User: The target is probable non-specific lipid-transfer protein 2 from maize. Where does the starting nanobody sit on it?

Target: ANPCNPAQLTPCAGPALFGGAVPPACCAQLRAQQGCLCGYARSPNYGSYIRSPNAARLFAICNLPMPRCR

Starting nanobody: QVQLQESGGGLVQAGGSLRLSCTTSGRTDYVRFMSWFRQAPGEEREFVGAIDIIDGTLYYADSVKGRFTISRDNAKNTFYLQMNSLKTEDTAVYYCAAVALRPRGELIIRFYWGQGTQVTVSS

This is the structural model for those sequences.
């Protein structure tokens, strides 16, 4: 199974909040958790962060597609 | 829960320097970043810089990079913003903020703010 674990996205927090370099651990977790991202985007805790322009920057830097959420 | 107190603000001539301090107390066990923001009258709060207290990574806004430096003194529970080569556009109320990340089951991001300290840079 592909376990969803939002706590493992912690390496993305600094880059998402403040900009700057995106560590390889952040990209690895975004890649590993691609199937989880729409659930996170709908969460009241994460939603605005995942839909933000800062999140788009992370996906672009990591060479990953933005999740399309239904 | 976590309490923050800024100090060190004041009036300074352009080209001068100031060092702001942020002393933390209370509950800090989920705090991941210590950060500085500023707000000029009639403007939105603007990010200045931050430090990841776990791995030491530093973040700076482009407008202050090379002029401002963040450091810490763990023995005093204090974070500093050293501001050099100050310009009139640096005039603002400067806020220290602690950013907590709660990892259990989900990642919740919370900001805790100080009261602010005024920095005024005259020409």
């Amino acid at each position: 199974a592909n376990p969803c674990n939002p706590a493992q996205l912690t390496p993305c927090a600094g880059p998402a909040l403040f900009g700057g370099a995106v560590p390889p651990a952040c990209c690895a977790q975004l890649r590993a958790q691609q199937g989880c991202l729409c659930g996170y985007a709908r969460s009241p805790n994460y939603g605005s962060y995942i839909r933000s322009p800062n999140a788009a920057r992370l996906f672009a830097i990591c060479n990953l597609p933005m999740p399309r959420c239904r | 829960q976590v309490q923050l107190q800024e100090s060190g603000g004041g009036l300074v001539q352009a080209g001068g320097s100031l060092r702001l301090s942020c002393t933390t107390s209370g509950r800090t066990d989920y705090v991941r970043f210590m950060s500085w923001f500023r707000q000029a009258p009639g403007e939105e709060r603007e990010f200045v810089g931050a430090i990841d207290i776990i791995d030491g990574t530093l973040y700076y806004a482009d407008s202050v990079k090379g002029r401002f430096t963040i450091s810490r003194d763990n023995a005093k529970n204090t974070f500093y913003l050293q501001m050099n080569s100050l310009k009139t556009e640096d005039t603002a109320v400067y806020y220290c903020a602690a950013v907590a990340l709660r990892p259990r089951g989900e990642l919740i991001i919370r900001f805790y703010w100080g009261q602010g300290t005024q920095v005024t840079v005259s020409s």

Reply: It covers a largely hydrophobic helical patch and nearby loops. Binder Phe33 and Ser35 in CDR1, framework Phe47, and Ala50 and Tyr59 in CDR2 surround target Phe18, while CDR3 reaches target Ala13, Leu17, Asn45, Tyr46 and Tyr49. All structures and binding effects here are computed, with nothing measured.

User: What happens with binder leucine 101 to isoleucine and phenylalanine 111 to tryptophan?

Reply: This CDR3 mutant is a better predicted binder and becomes the parent, the design that further mutations build on. Phe111 rests on target Leu17, whereas Trp111 meets target Phe18 and hydrogen-bonds to Tyr49. Ile101 only grazes target Ala13, and binder Leu107 loses its backbone bond to target Tyr46. The indole's larger face and NH donor plausibly help, though neither mutation is tested alone.

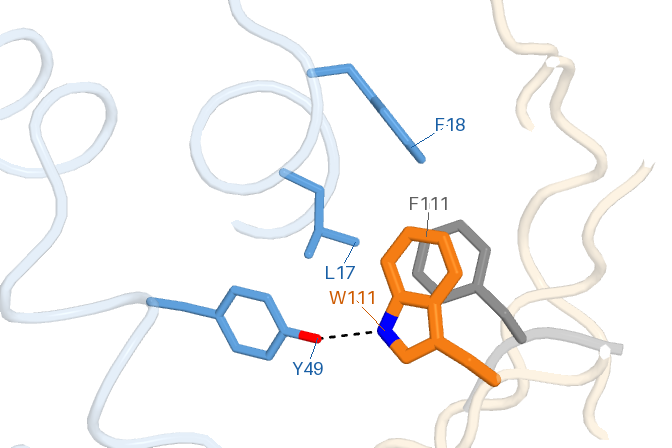
Phenylalanine 111 to tryptophan, with the old side chain gray, the new one orange, and target Leu17, Phe18 and Tyr49 blue. Only one of the repeated predictions is pictured each time, with dashes for its possible hydrogen bonds; the discussion ignores those that don't recur across predictions.

User: And methionine 34 to valine with tryptophan 111 to aspartate?

Reply: They are predicted to impair binding, so the parent stays. Position 34 in CDR1 makes no lasting target contact either way. Asp111 gives up both target Phe18 and Tyr49, probably because a short, charged side chain suits this aromatic surface poorly.

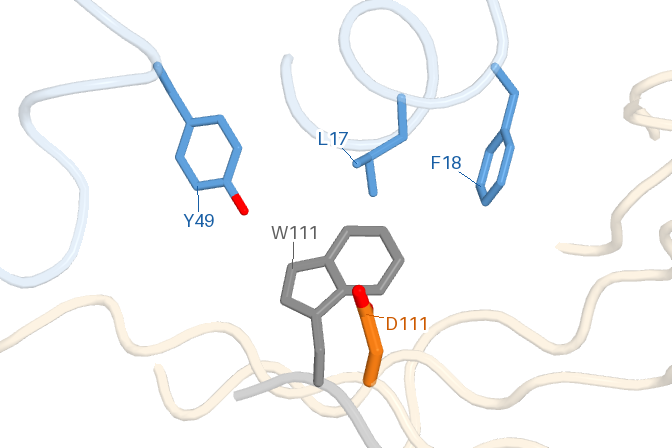
Tryptophan 111 to aspartate, beside target Leu17, Phe18 and Tyr49.

User: What about aspartate 29 to serine with tryptophan 111 to phenylalanine?

Reply: The mutant is a poorer predicted binder. Position 29 in CDR1 stays off the target. Phe111 lies against target Leu17 and Tyr49, but leaves Phe18 and cannot donate the hydrogen bond, which suggests that tryptophan offers more than an aromatic ring alone.

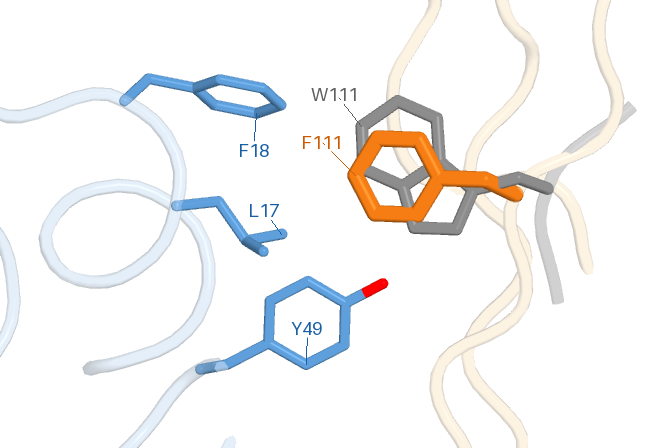
Tryptophan 111 to phenylalanine, with target Leu17, Phe18 and Tyr49.

User: How do leucine 107 to aspartate and tryptophan 111 to lysine fare?

Reply: Together they are predicted to impair binding. In the parent, CDR3's Leu107 leans on target Pro6 and Tyr46, and Trp111 engages target Phe18 and Tyr49. Neither replacement holds a steady contact, as might be expected of charged groups that prefer water.

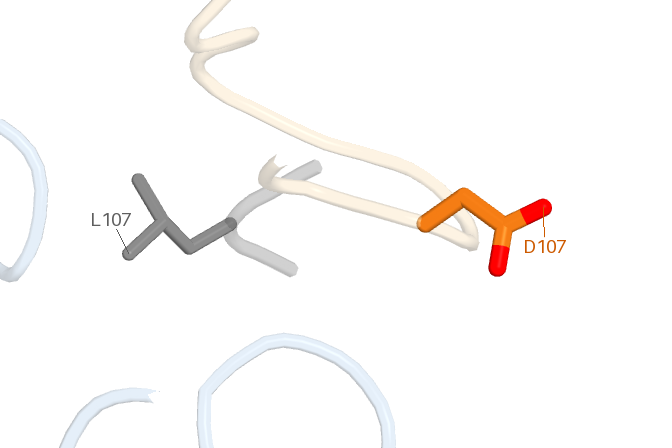
Leucine 107 to aspartate, with the old binder overlaid on the new pose and no target residue near enough to draw.

User: Suppose the mutations are leucine 107 to tryptophan and isoleucine 108 to glutamine?

Reply: That gives a poorer predicted binder. Trp107 keeps target Tyr46 but loses Pro6, and Gln108 drops a faint contact with target Asn45. Two hydrogen bonds also go, from binder Ile109's backbone to target Asn45 and from binder Trp111 to target Tyr49, so the bulky ring may be displacing the loop.

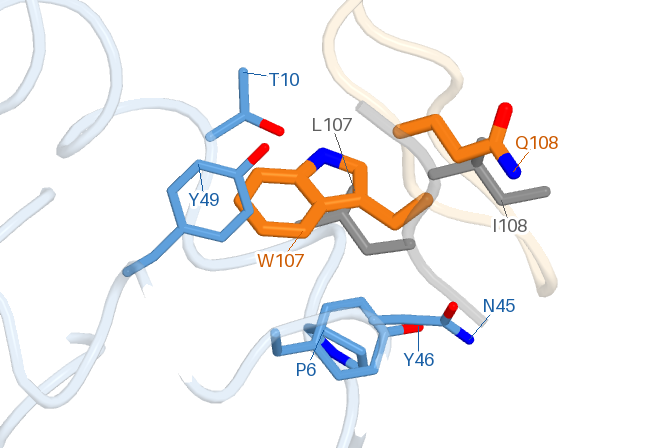
Leucine 107 to tryptophan and isoleucine 108 to glutamine, near target Pro6, Asn45, Tyr46 and Tyr49.

User: What do tyrosine 59 to phenylalanine and tryptophan 111 to phenylalanine do?

Reply: They are predicted to impair binding. Without its hydroxyl, residue 59 still covers target Gly14, Phe18 and Gly19, trading Gly20 for Pro15. Phe111 touches only target Leu17. Losing the bond to target Tyr49 is again a likely cost, which leaves the effect of Phe59 uncertain.

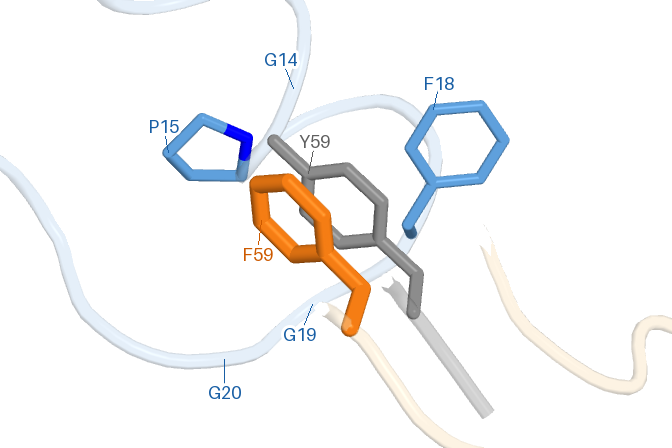
Tyrosine 59 to phenylalanine, alongside target Gly14, Pro15, Phe18, Gly19 and Gly20.

User: And phenylalanine 33 to tyrosine with methionine 34 to isoleucine?

Reply: Predicted binding is about unchanged, and the parent is kept. Tyr33 preserves the ring's contacts with target Ala13, Gly14, Leu17 and Phe18 and adds a hydrogen bond to the Gly14 backbone. Binder residue 34 remains out of contact. The new bond may only repay the cost of taking the hydroxyl out of water.

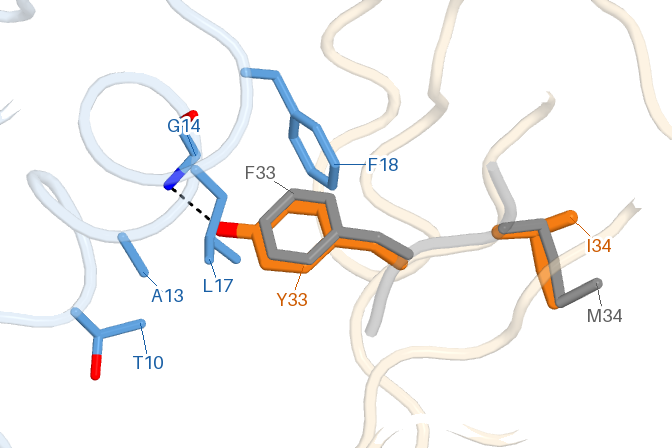
Phenylalanine 33 to tyrosine and methionine 34 to isoleucine, with target Ala13, Gly14, Leu17 and Phe18.

User: What about phenylalanine 33 to leucine plus serine 35 to leucine?

Reply: This is a far poorer predicted binder, with no reliable placement on the target, so its new contacts are unknown. In the parent, both positions touch target Phe18. Leucine may lack the flat face needed at 33, crowd the space at 35, or both.

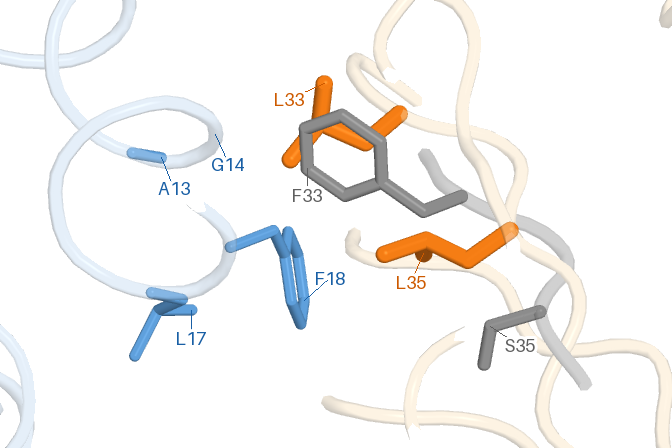
Phenylalanine 33 to leucine and serine 35 to leucine, with target Ala13, Gly14, Leu17 and Phe18.

User: How does serine 35 to tryptophan with isoleucine 108 to threonine turn out?

Reply: The pair is predicted to impair binding severely, and the modelled complex is unreliable. The parent's small Ser35 sits directly against target Phe18, while its Ile108 only brushes target Asn45. Crowding by Trp35 therefore seems the likelier cause.

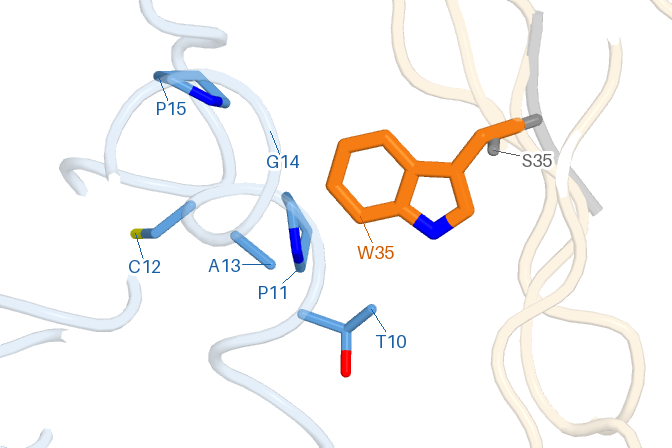
Serine 35 to tryptophan, with the old binder overlaid on the new pose near target Thr10 through Pro15.

User: What comes of alanine 50 to tyrosine and proline 103 to methionine?

Reply: The mutant is a slightly better predicted binder and becomes the parent. Ala50 touches only target Phe18; Tyr50 also reaches target Gly14, taking over that contact from binder Tyr59. Framework Phe37 joins in against target Phe18. In CDR3, residue 103 merely shifts a glancing contact from target Ala7 to Pro6. A fuller aromatic pocket may explain the small gain.

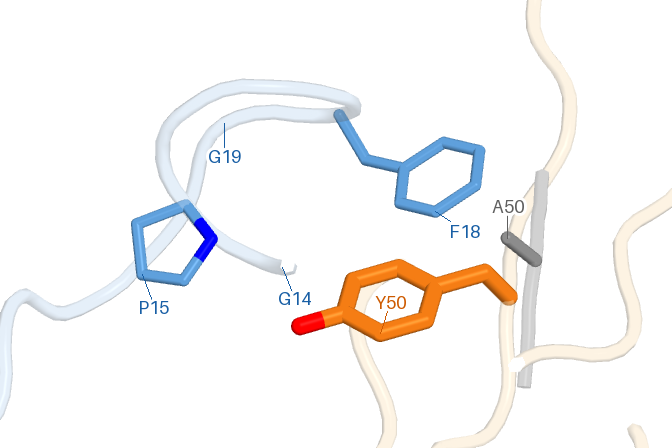
Alanine 50 to tyrosine, beside target Gly14, Pro15, Phe18 and Gly19.

User: And serine 35 to valine with tyrosine 59 to asparagine?

Reply: These are predicted to impair binding greatly, leaving no trustworthy pose. Valine adds a branch beside target Phe18, while asparagine removes the ring that covers target Phe18, Gly19 and Gly20. Either could spoil the pocket.

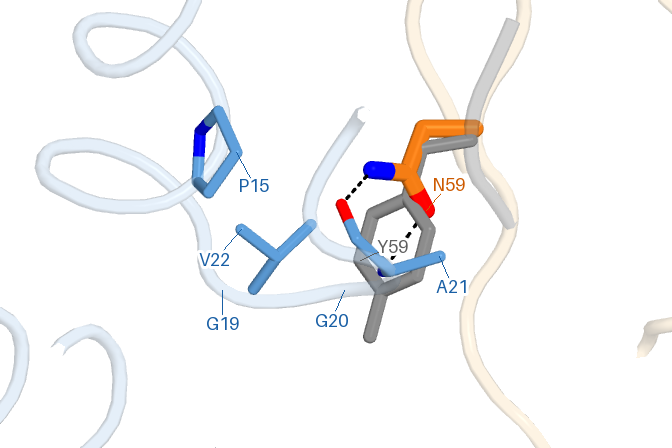
Tyrosine 59 to asparagine, with the old binder overlaid on the new pose near target Pro15, Gly19 and Gly20.

User: What about isoleucine 108 to glutamine, isoleucine 109 to phenylalanine and tryptophan 111 to phenylalanine?

Reply: The result is a poorer predicted binder. Residue 108 still skims target Asn45. Ile109 contacts target Tyr46 and Tyr49, whereas Phe109 spreads over target Ala13, Leu17 and Tyr46 and bonds to Asn45 through its backbone. Phe111 meets target Leu17 and Tyr49, losing Phe18 and the hydrogen bond. The added packing apparently does not make up for the indole.

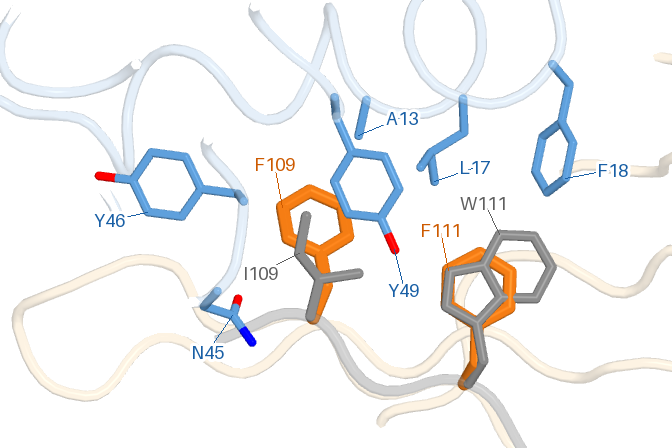
Isoleucine 109 to phenylalanine and tryptophan 111 to phenylalanine, among target Ala13, Leu17, Phe18, Asn45, Tyr46 and Tyr49.

User: How about phenylalanine 33 to methionine, tyrosine 50 to aspartate and tyrosine 59 to asparagine?

Reply: They make a much poorer predicted binder that cannot be placed with confidence. Three rings around target Phe18 disappear at once, and a charge enters a hydrophobic pocket. That probably dismantles it, though the individual effects cannot be separated.

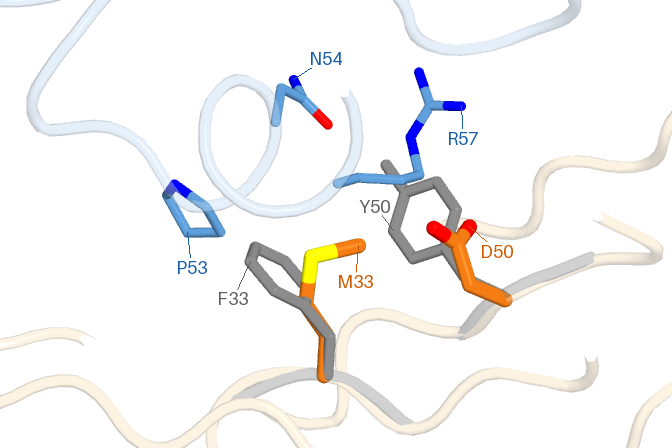
Phenylalanine 33 to methionine and tyrosine 50 to aspartate, with the old binder overlaid on the new pose near target Pro53, Asn54 and Arg57.

User: And phenylalanine 33 to threonine with leucine 107 to methionine?

Reply: This combination is predicted to impair binding sharply, and no dependable pose emerges. Methionine is a fairly mild replacement for the leucine on target Tyr46. Suspicion falls more on threonine, which seems too short to span target Ala13, Gly14, Leu17 and Phe18 as the ring does.

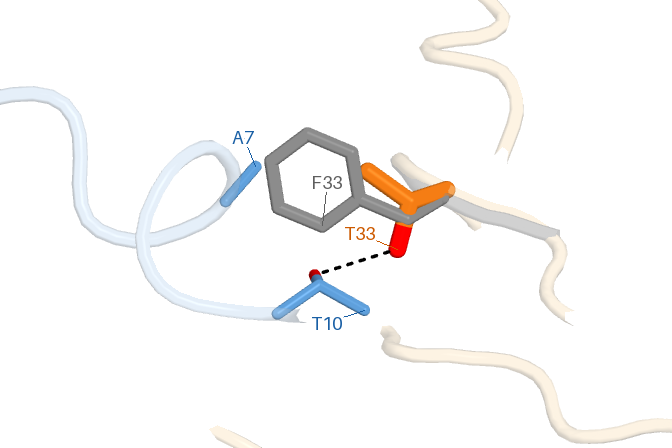
Phenylalanine 33 to threonine, with the old binder overlaid on the new pose near target Ala7 and Thr10.

User: What happens with methionine 103 to alanine, glutamate 106 to aspartate and isoleucine 108 to asparagine?

Reply: These CDR3 mutations are predicted to improve binding, and the mutant becomes the parent. Ala103 settles against target Ala7, where methionine only grazes Pro6. Glu106 hydrogen-bonds to target Ser43 and Asn45; Asp106 bonds instead to target Tyr46 and still lies against it. Residue 108 remains at the edge of target Asn45. Shorter side chains may let the loop fit more snugly, but the credit belongs to the group.

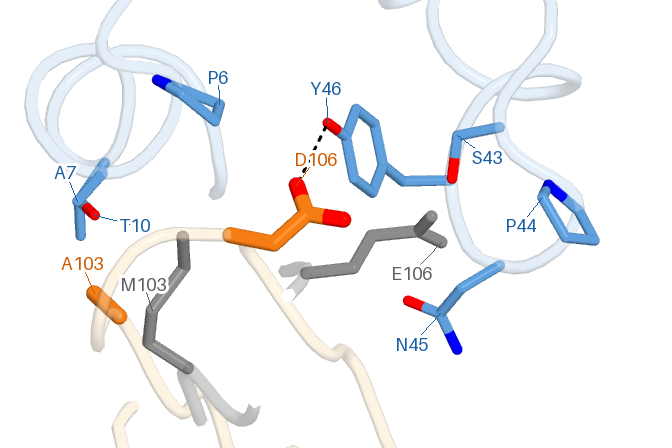
Glutamate 106 to aspartate and methionine 103 to alanine, near target Pro6, Ala7, Ser43, Asn45 and Tyr46.

User: What about tyrosine 50 to alanine with asparagine 108 to isoleucine?

Reply: That is a slightly poorer predicted binder, so Tyr50 and Asn108 stay. Ala50 keeps target Phe18 but yields Gly14 to binder Tyr59, and residue 108 still just brushes target Asn45. Binder Phe37 leaves target Phe18, and binder Asp106 loses its bond to target Tyr46. This fits a modest benefit from Tyr50 without isolating it.

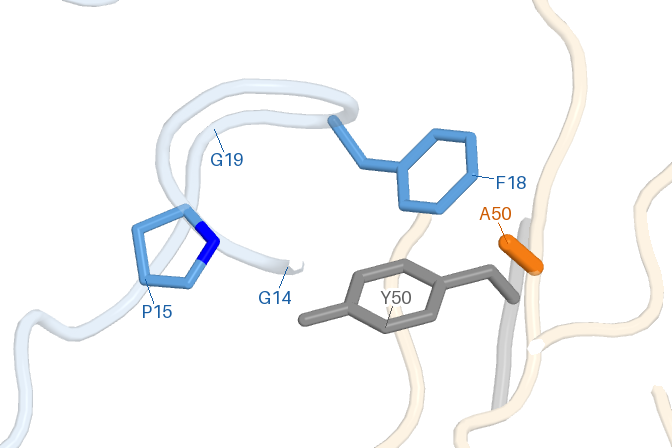
Tyrosine 50 to alanine, beside target Gly14, Pro15, Phe18 and Gly19.

User: How do tyrosine 50 to tryptophan, aspartate 106 to tryptophan and isoleucine 109 to asparagine fare?

Reply: They are predicted to impair binding heavily, and the binder's position becomes uncertain. Trp50 may overfill the pocket for target Phe18, Trp106 removes the carboxylate that bonds to target Tyr46, and Asn109 replaces a hydrophobic partner of target Tyr49. Any of these could contribute.

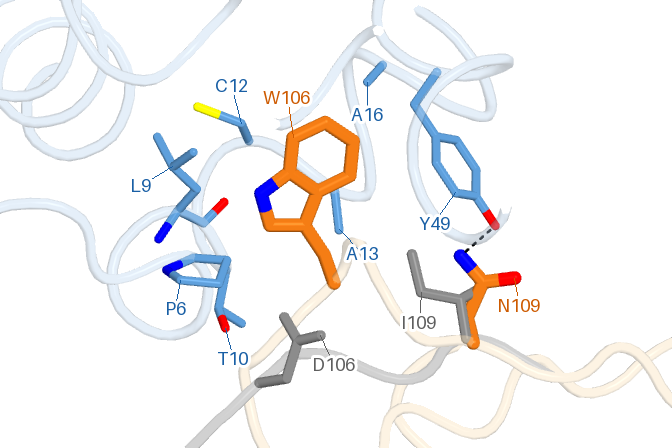
Aspartate 106 to tryptophan and isoleucine 109 to asparagine, with the old binder overlaid on the new pose near target Pro6, Thr10, Ala13 and Tyr49.

User: And arginine 32 to serine with phenylalanine 33 to isoleucine?

Reply: This CDR1 mutant is a far poorer predicted binder, without a credible pose. The parent's Arg32 hardly reaches target Thr10, so losing Phe33's broad contact with the target helix is the likelier explanation. Isoleucine is hydrophobic too, which suggests that shape matters here.

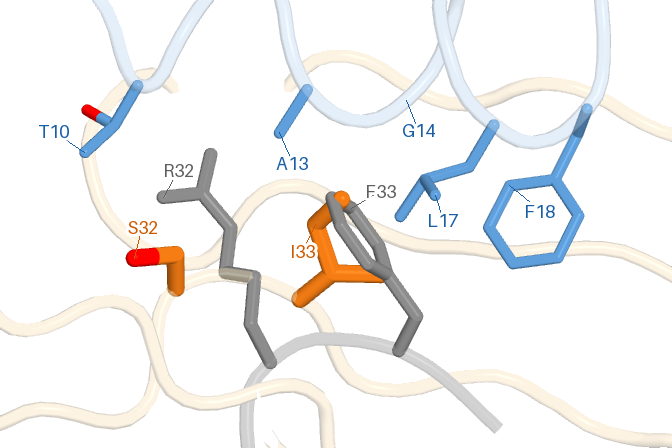
Phenylalanine 33 to isoleucine and arginine 32 to serine, with target Thr10, Ala13, Gly14, Leu17 and Phe18.

User: What do phenylalanine 33 to serine and tyrosine 50 to methionine do?

Reply: They are predicted to impair binding severely, and the complex is too uncertain to read contacts from. Both parent rings lie against target Gly14 and Phe18. Glycine leaves the helix backbone exposed to a flat partner, a role that small serine and flexible methionine probably fill poorly.

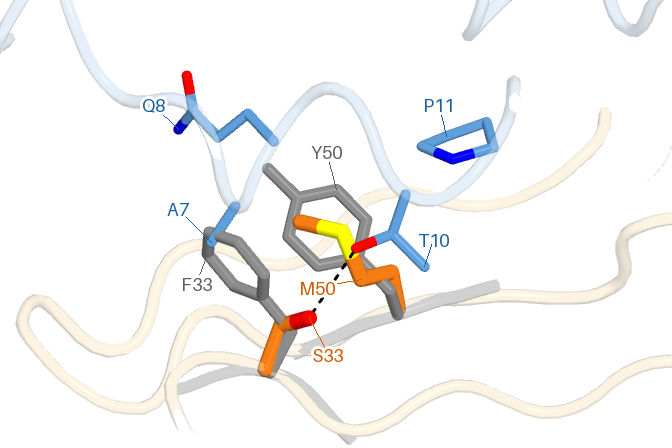
Tyrosine 50 to methionine and phenylalanine 33 to serine, with the old binder overlaid on the new pose near target Ala7, Gln8, Thr10 and Pro11.

User: Which design comes out best overall?

Reply: The current parent, which differs from the start by Tyr50, Ile101, Ala103, Asp106, Asn108 and Trp111. It is a far better predicted binder than the starting nanobody, and its interface is modelled with moderate confidence.

Final nanobody: QVQLQESGGGLVQAGGSLRLSCTTSGRTDYVRFMSWFRQAPGEEREFVGYIDIIDGTLYYADSVKGRFTISRDNAKNTFYLQMNSLKTEDTAVYYCAAVAIRARGDLNIRWYWGQGTQVTVSS

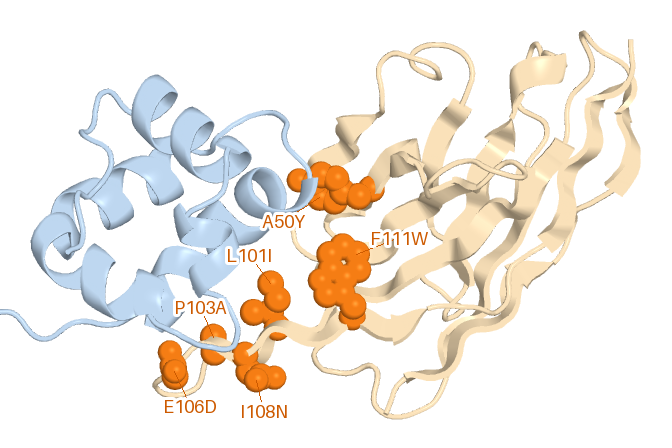
The whole final complex, with the target pale blue, the binder pale orange and side chains that differ from the start as orange spheres.

User: So what does this target want from a binder?

Reply: The predictions favor an aromatic pocket around target Phe18, built from binder Phe33, Phe37, Phe47, Tyr50, Tyr59 and Trp111, with a small serine at 35. Position 33 appears to need a flat ring, either phenylalanine or tyrosine, while the preference for tyrosine over alanine at 50 is slight. Tryptophan suits 111, where it covers target Leu17 and Phe18 and hydrogen-bonds to Tyr49.

Along CDR3, they favor a small Ala103 against target Ala7, a short polar Asp106 bonding to target Tyr46, and aliphatic Leu107 and Ile109 against target Pro6, Tyr46 and Tyr49. They disfavor non-aromatic residues at binder position 33, added bulk at 35, and charge at 107 or 111. Since every mutant combines mutations, these preferences are inferences, best supported where they recur, as at 33, 35 and 111.